# Mutating a nanobody against a putative addiction module antidote protein

How can one binder surface suit both greasy side chains and charged ones? That was the problem posed by this putative addiction module antidote protein from Alphaproteobacteria, whose helices and loops presented aromatic and aliphatic groups among lysines and arginines. The binder was a 123-residue nanobody, numbered sequentially along its chain.

Target sequence: MPIKTTKWNLEEHFTTPESQRALLDDALETGDAGHIANAIGIIARARGITEVAEQAGVTRMALYKGLTKDGDPKLSTVLGVLEALGYKLTAKAA

Starting nanobody: QVQLVESGGGLVQAGGSLRLSCAASGSFFVILNSGWYRQAPGKERELVAAITLERITKYADSVKGRFTISRDNAKNTVYLQMNSLKPEDTAVYYCNFDIVLEEGDEYYDADYWGKGTPVTVSS

Here is the predicted structure of the unmutated complex.
């Protein structure tokens, strides 16, 4: 007999485009590669990791391992994921 | 395939501390979401703390400020630091891992539960 346990639902975090954009902007302001990769990972999982990986031309596993504070993804991976998410990197003078 | 090893429970006096750990062993997997749940006699299993791959955390209101969940991805281990323990924290604590396994060219999502770690807090 199954006993239902209410597990934490990750989809309740950063689910709107506005919250996702704010997360990314905040991470970019830090200039820290780990924080930036981690933020992109949160957004990618919120939007569907399988579709993001396919559009970016990488495996799901590469994204799970690379898009965290512990990862150091290639720039090409970061750019491909951002494009899949509908973002474009630009530079702004400090 | 993936085996969970729990440790760190036992008997402790109120106000004391315990650190639970839950390690996953095996090959070719990534732990996504993980957490600790507890079940006291006569009660339903409830969330204590959870943490995502990206280290977003959630805590039950009854443990906020006293418990801290963390993860060491290199060791595939999740920890629950339990401070300022109360008799009401007496329960069996279960770790849970949502895991993605790679087997050949295929990916499998799997949900693993520990066997349970008894924690008793005496007054």
């Amino acid at each position: 007999m199954p006993i239902k346990t209410t597990k934490w639902n990750l989809e309740e975090h950063f689910t709107t485009p506005e919250s996702q954009r704010a997360l990314l902007d905040d991470a970019l302001e830090t200039g820290d590669a780990g924080h930036i990769a981690n933020a992109i990972g949160i957004i990618a999982r919120a939007r569907g990791i399988t579709e993001v990986a396919e559009q970016a031309g990488v495996t799901r596993m590469a994204l799970y391992k690379g898009l965290t504070k512990d990862g150091d993804p290639k720039l090409s991976t970061v750019l491909g994921v951002l494009e899949a998410l509908g973002y474009k990197l630009t530079a702004k003078a400090a | 395939q993936v085996q969970l090893v729990e440790s760190g429970g036992g008997l402790v006096q109120a106000g004391g501390s315990l650190r639970l750990s839950c390690a996953a062993s095996g090959s070719f997997f990534v732990i996504l979401n993980s957490g600790w749940y507890r079940q006291a006699p006569g009660k339903e299993r409830e969330l204590v703390a959870a943490i995502t791959l990206e280290r977003i955390t959630k805590y039950a209101d009854s443990v906020k400020g006293r418990f801290t969940i963390s993860r060491d991805n290199a060791k595939n281990t999740v920890y629950l630091q339990m401070n300022s323990l109360k008799p009401e924290d007496t329960a069996v604590y279960y770790c849970n891992f949502d895991i993605v396994l790679e087997e050949g060219d295929e990916y499998y999502d799997a949900d693993y539960w520990g066997k349970g770690t008894p924690v008793t807090v005496s007054s």

All structures and outcomes were computed, and none was confirmed by experiment. Each trial mutated the best nanobody so far, called the baseline, and was compared with it.

Trial 1. The CDR2 mutations p.Thr52Ile and p.Ile56Leu scored far below the baseline. Thr52 had rested against target Trp8 and Leu10, and Ile56 against target Trp8, Phe14 and Ile42. The variant could not be placed reliably, so although either change might have disturbed this hydrophobic patch, neither could be singled out.

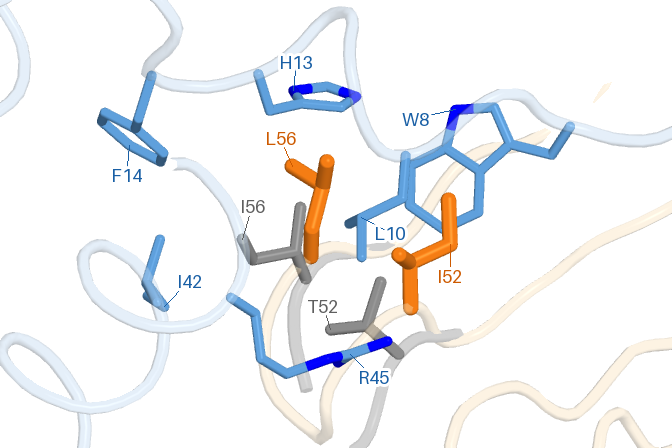
The mutations p.Thr52Ile and p.Ile56Leu are overlaid on the earlier pose near target Trp8, Leu10 and Phe14, with old side chains gray, new ones orange and target residues blue. Dashes in these pictures mark polar contacts in a single prediction; the text goes by what most predictions agree on, which may be fewer bonds.

Trial 2. With p.Val30Phe in CDR1 and p.Ile51Tyr in CDR2, the design scored below the baseline. The nanobody sat differently: Val30 had touched target Met61, Tyr64 and Lys65, whereas Phe30 met target Phe14, Ala22, Leu23 and Asp26. Position 51 had no stable contact either way. The ring may have been too bulky for the original site.

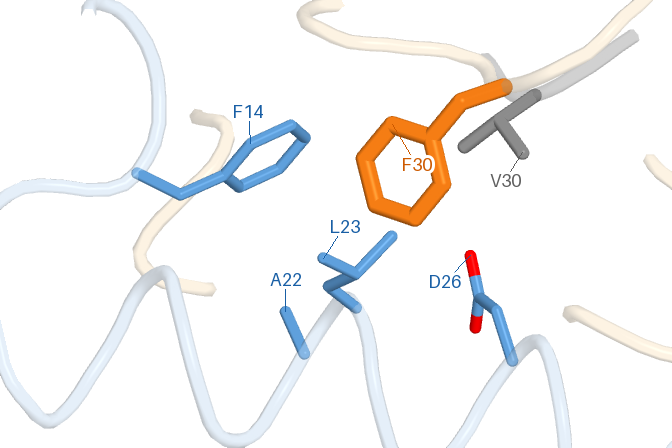
The p.Val30Phe site is shown by target Phe14, Ala22, Leu23 and Asp26, with the old binder overlaid on the new pose.

Trial 3. Combining p.Ile56Leu with p.Asp98Glu in CDR3 scored above the baseline, and both were kept. Leu56 held target Phe14 and Ile42 but left Trp8, while Glu98 lacked the salt bridge Asp98 had made to target Lys7. Binder Trp113 gained target Ile3, and binder Tyr107 lost target Arg60. These contacts did not explain the gain, but the tolerance of Leu56 cast suspicion on Ile52 in trial 1.

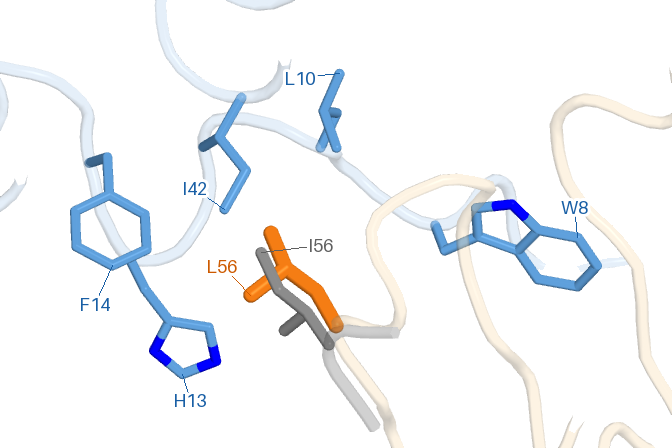
The p.Ile56Leu site is shown with target Trp8, Phe14 and Ile42.

Trial 4. The pair p.Tyr59Val in CDR2 and p.Tyr107Glu in CDR3 scored above the baseline and was carried forward. Tyr107 had only leaned on target Met61. Glu107 formed a salt bridge with target Arg60 and a hydrogen bond to the Met61 backbone. Since position 59 made no lasting contact, the new charge pair was the likelier cause.

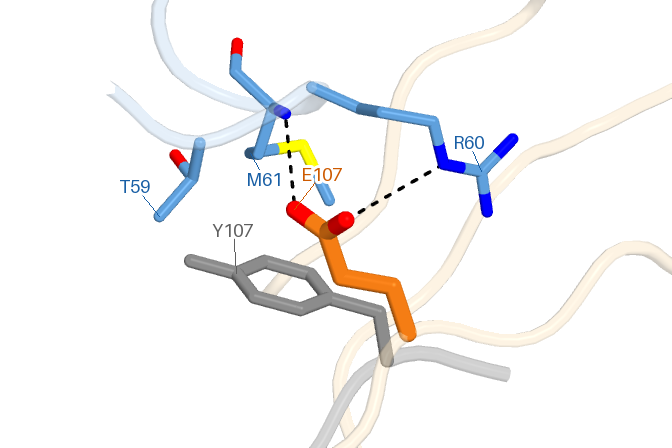
The p.Tyr107Glu site is shown with target Arg60 and Met61.

Trial 5. In CDR3, p.Tyr108Phe and p.Asp109Ser scored level with the baseline, which stayed. Position 108 lost a glancing contact with target Arg60, and position 109 lost its salt bridge to the same residue. Binder Glu107, now also against target Met61, may have made a second acid dispensable.

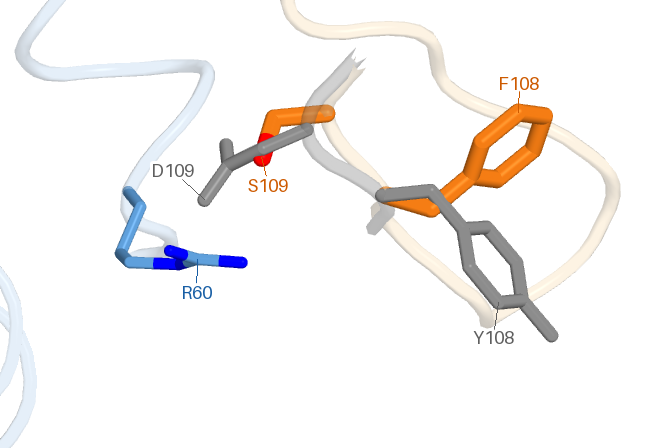
The p.Tyr108Phe and p.Asp109Ser sites are shown with target Arg60.

Trial 6. Introducing p.Phe28Leu in CDR1 and p.Leu56Pro gave a design that scored far below the baseline. No dependable arrangement emerged. Phe28 had only grazed target Met61, whereas Leu56 had covered target Phe14 and Ile42. Proline restricts the backbone and has no amide hydrogen, so it may have distorted CDR2.

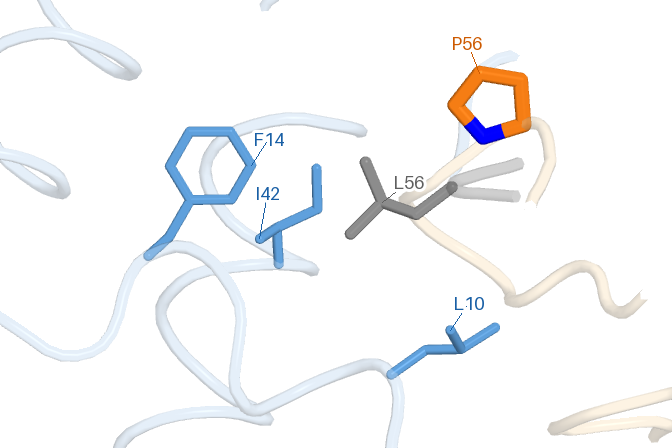
The p.Leu56Pro variant is overlaid on the earlier pose near target Leu10, Phe14 and Ile42.

Trial 7. The mutations p.Leu53Asp in CDR2 and p.Val100Arg in CDR3 scored far below the baseline. Leu53 had lain against target Tyr64 and Thr68, and Val100 against target Met61 and Tyr64. The new pose was too uncertain to read, but burying either charge on this largely nonpolar surface would plausibly be costly.

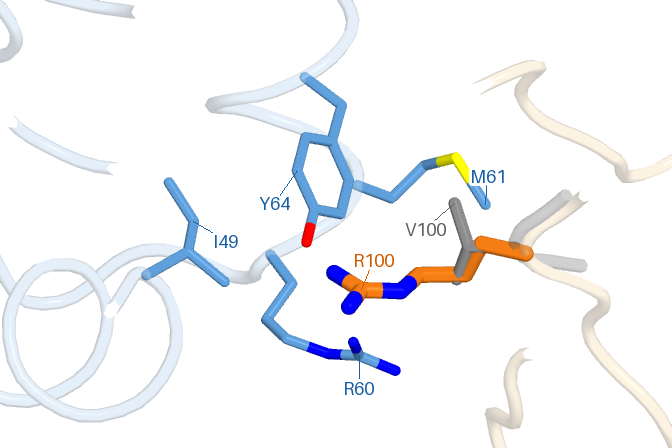
The p.Val100Arg variant is overlaid on the earlier pose near target Arg60, Met61 and Tyr64.

Trial 8. Together, p.Leu32Ile in CDR1 and p.Glu54Tyr in CDR2 scored above the baseline and were adopted. Position 32 stayed on target Tyr64. Like Glu54, Tyr54 contacted target Asn38, Gly41 and Ile42, with its backbone hydrogen-bonded to Asn38. It traded a salt bridge to target Arg45 for packing against Arg45 and Thr68 and a hydrogen bond to the Gly41 backbone. Fuller coverage of this helix probably outweighed the lost charge pair, though contacts also shifted elsewhere.

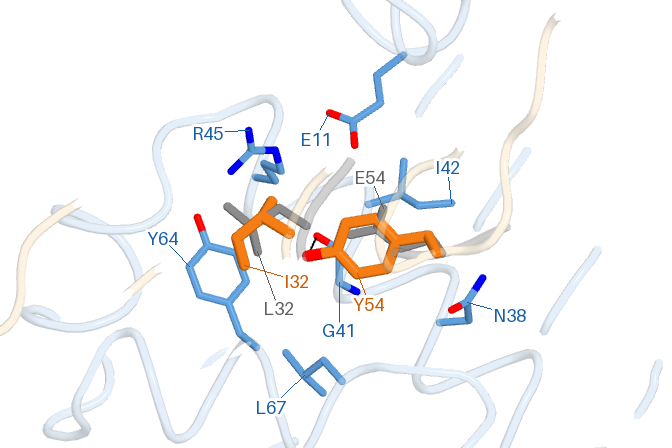
The p.Glu54Tyr and p.Leu32Ile sites are shown with target Asn38, Gly41, Ile42, Arg45 and Tyr64.

Trial 9. A variant carrying p.Arg55Thr and p.Leu56Arg in CDR2 scored far below the baseline. Thr55 lacked the salt bridge to target Asp70, and binder Asn73 lost its hydrogen bond to that acid too. Arg56 touched target His13 and Phe14, giving up the Leu10 and Glu11 contacts that Leu56 had by then. Either loss could have mattered.

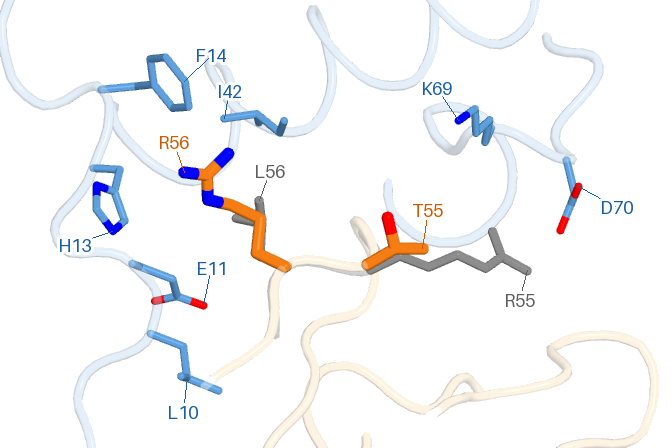
The p.Arg55Thr and p.Leu56Arg sites are shown with target Leu10, His13, Phe14 and Asp70.

Trial 10. The CDR2 pair p.Ala50Asp and p.Thr57Val scored about even with the baseline and was not kept. Asp50 retained contact with target Trp8 and Leu10 and added a salt bridge to target Lys7, while position 57 still just brushed Leu10. The cost of stripping water from the acid may have cancelled the bridge's benefit.

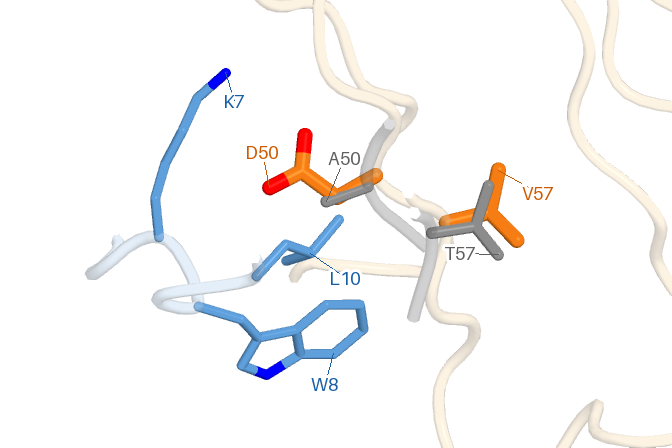
The p.Ala50Asp and p.Thr57Val sites are shown with target Lys7, Trp8 and Leu10.

Trial 11. With p.Tyr54Asp and p.Glu98Asp, the nanobody scored far below the baseline. Glu98 had by then paired with target Lys7, and Asp98 did likewise. Asp54 formed a salt bridge with target Arg45 but lost both of the tyrosine's hydrogen bonds and all its packing except on target Ile42. This suggested that charge could not replace bulk here.

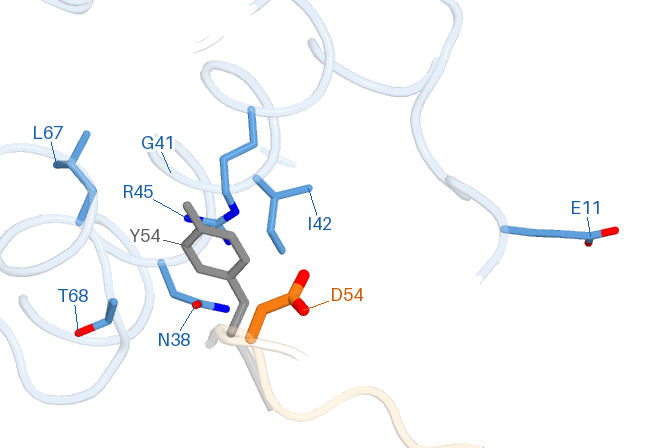
The p.Tyr54Asp site is shown with target Asn38, Gly41, Ile42 and Arg45.

Trial 12. Pairing p.Tyr54Trp with p.Leu101Met in CDR3 scored on a par with the baseline, which was retained. Trp54 kept the tyrosine's packing, reached target Tyr64, and hydrogen-bonded to the backbone of target Leu67 instead of Gly41. Position 101 still only skimmed target Met61. Another ring with a hydrogen-bond donor apparently served equally well.

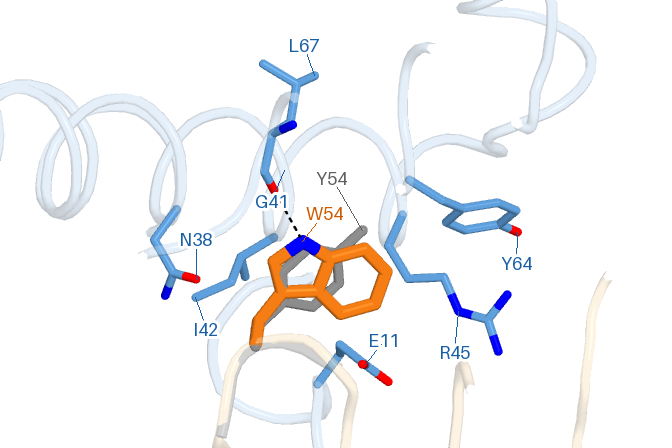
The p.Tyr54Trp site is shown with target Gly41, Arg45, Tyr64 and Leu67.

Trial 13. The mutations p.Tyr54Arg and p.Tyr108Pro scored far below the baseline. Without a trustworthy pose, the cause stayed open. Arg54 might have been repelled by target Arg45, or proline might have bent CDR3, although Tyr108 itself had scarcely reached target Arg60.

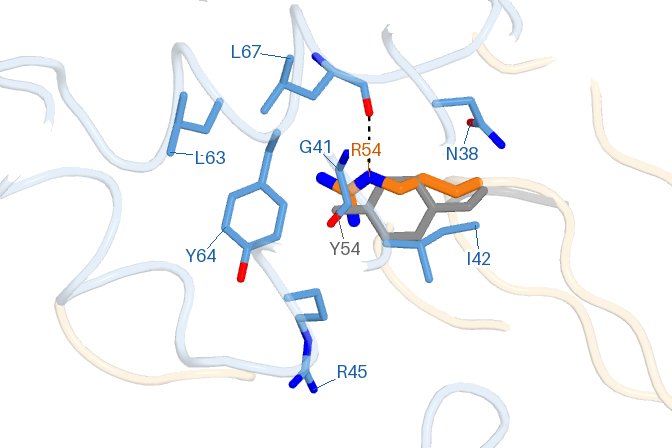
The p.Tyr54Arg variant is overlaid on the earlier pose near target Asn38, Ile42 and Arg45.

Trial 14. A design bearing p.Phe29Leu in CDR1 and p.Thr52Val scored far below the baseline. It too had no settled placement. Phe29 had lightly touched target Met61 and Lys65, and Thr52 had pressed on target Leu10. Valine resembles threonine in shape but lacks its hydroxyl, so this trial and trial 1 hinted that the hydroxyl mattered, though neither isolated it.

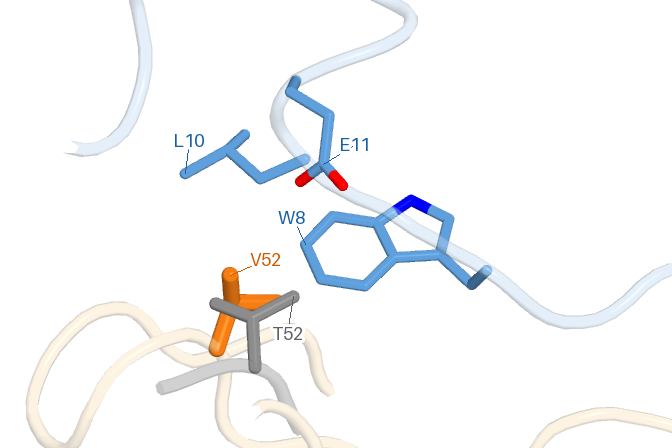
The p.Thr52Val variant is overlaid on the earlier pose near target Trp8, Leu10 and Glu11.

Trial 15. The combination of p.Phe29Ile and p.Tyr54Phe scored below the baseline. Ile29 remained marginal against target Met61. Phe54 kept the ring's packing and added target Tyr64 and Leu67, but lost the hydrogen bond to the target Gly41 backbone. The missing donor was a plausible cause, although Ile29 may have contributed.

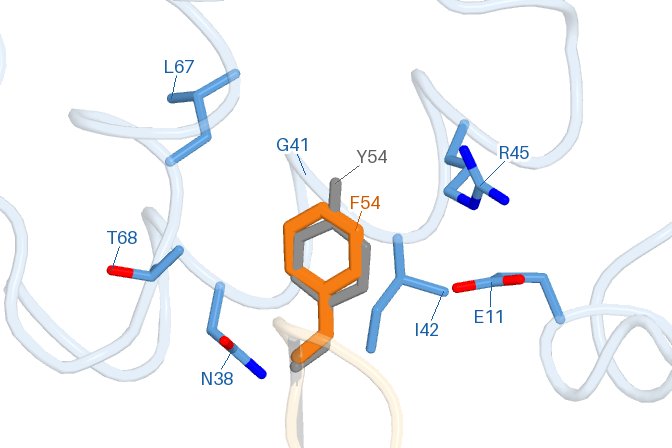
The p.Tyr54Phe site is shown with target Gly41, Ile42, Arg45 and Leu67.

Trial 16. Applying p.Val59Tyr and p.Glu107Tyr scored below the baseline. Position 59 grazed target Trp8 either way. Tyr107 rested on target Met61 without the glutamate's salt bridge to Arg60 or its hydrogen bonds to the backbone of both residues. This reversal of trial 4 again pointed to the acid.

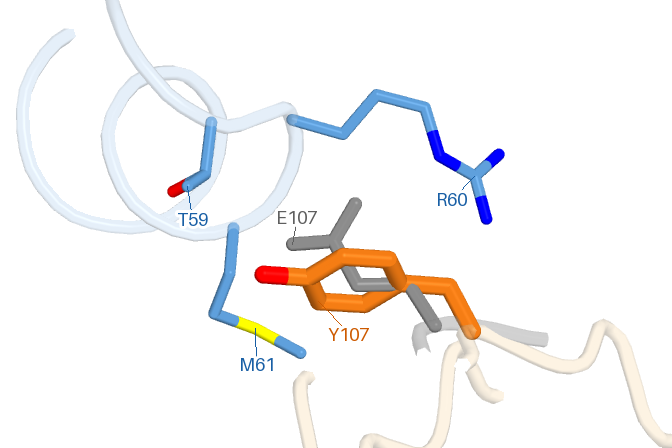
The p.Glu107Tyr site is shown with target Arg60 and Met61.

The best design came from trial 8 and carried p.Leu32Ile, p.Glu54Tyr, p.Ile56Leu, p.Tyr59Val, p.Asp98Glu and p.Tyr107Glu. It scored far above the starting nanobody, and its interface was predicted with moderate confidence.

Final nanobody: QVQLVESGGGLVQAGGSLRLSCAASGSFFVIINSGWYRQAPGKERELVAAITLYRLTKVADSVKGRFTISRDNAKNTVYLQMNSLKPEDTAVYYCNFEIVLEEGDEEYDADYWGKGTPVTVSS

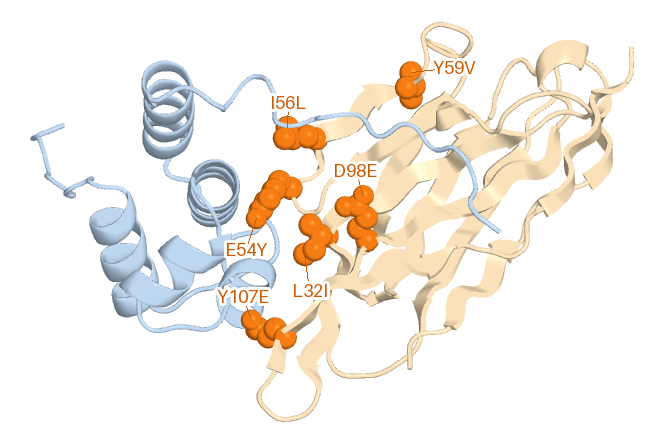
The final complex is shown with the target pale blue, the binder pale orange and side chains that differ from the start as orange spheres.

On the binder, the predictions favored a CDR2 with Thr52 against target Leu10, Arg55 facing target Asp70, and an aliphatic residue at 56 against target Phe14. At 54 they favored tyrosine or tryptophan, rings that covered the target from Asn38 to Arg45 and could hydrogen-bond to its backbone. Aliphatic residues at binder positions 30, 32, 53 and 100 surrounded target Tyr64. Acids in CDR3 met the target's positive charges, with Glu107 at Arg60 and Glu98 and Asp111 at Lys7, although an extra acid at 50 brought no gain.

Because mutations came in pairs, the warnings remained inferences. The predictions favored avoiding a bulky ring at binder position 30, loss of the hydroxyl at 52, charges at 53, 54, 56 and 100, and prolines at 56 and 108.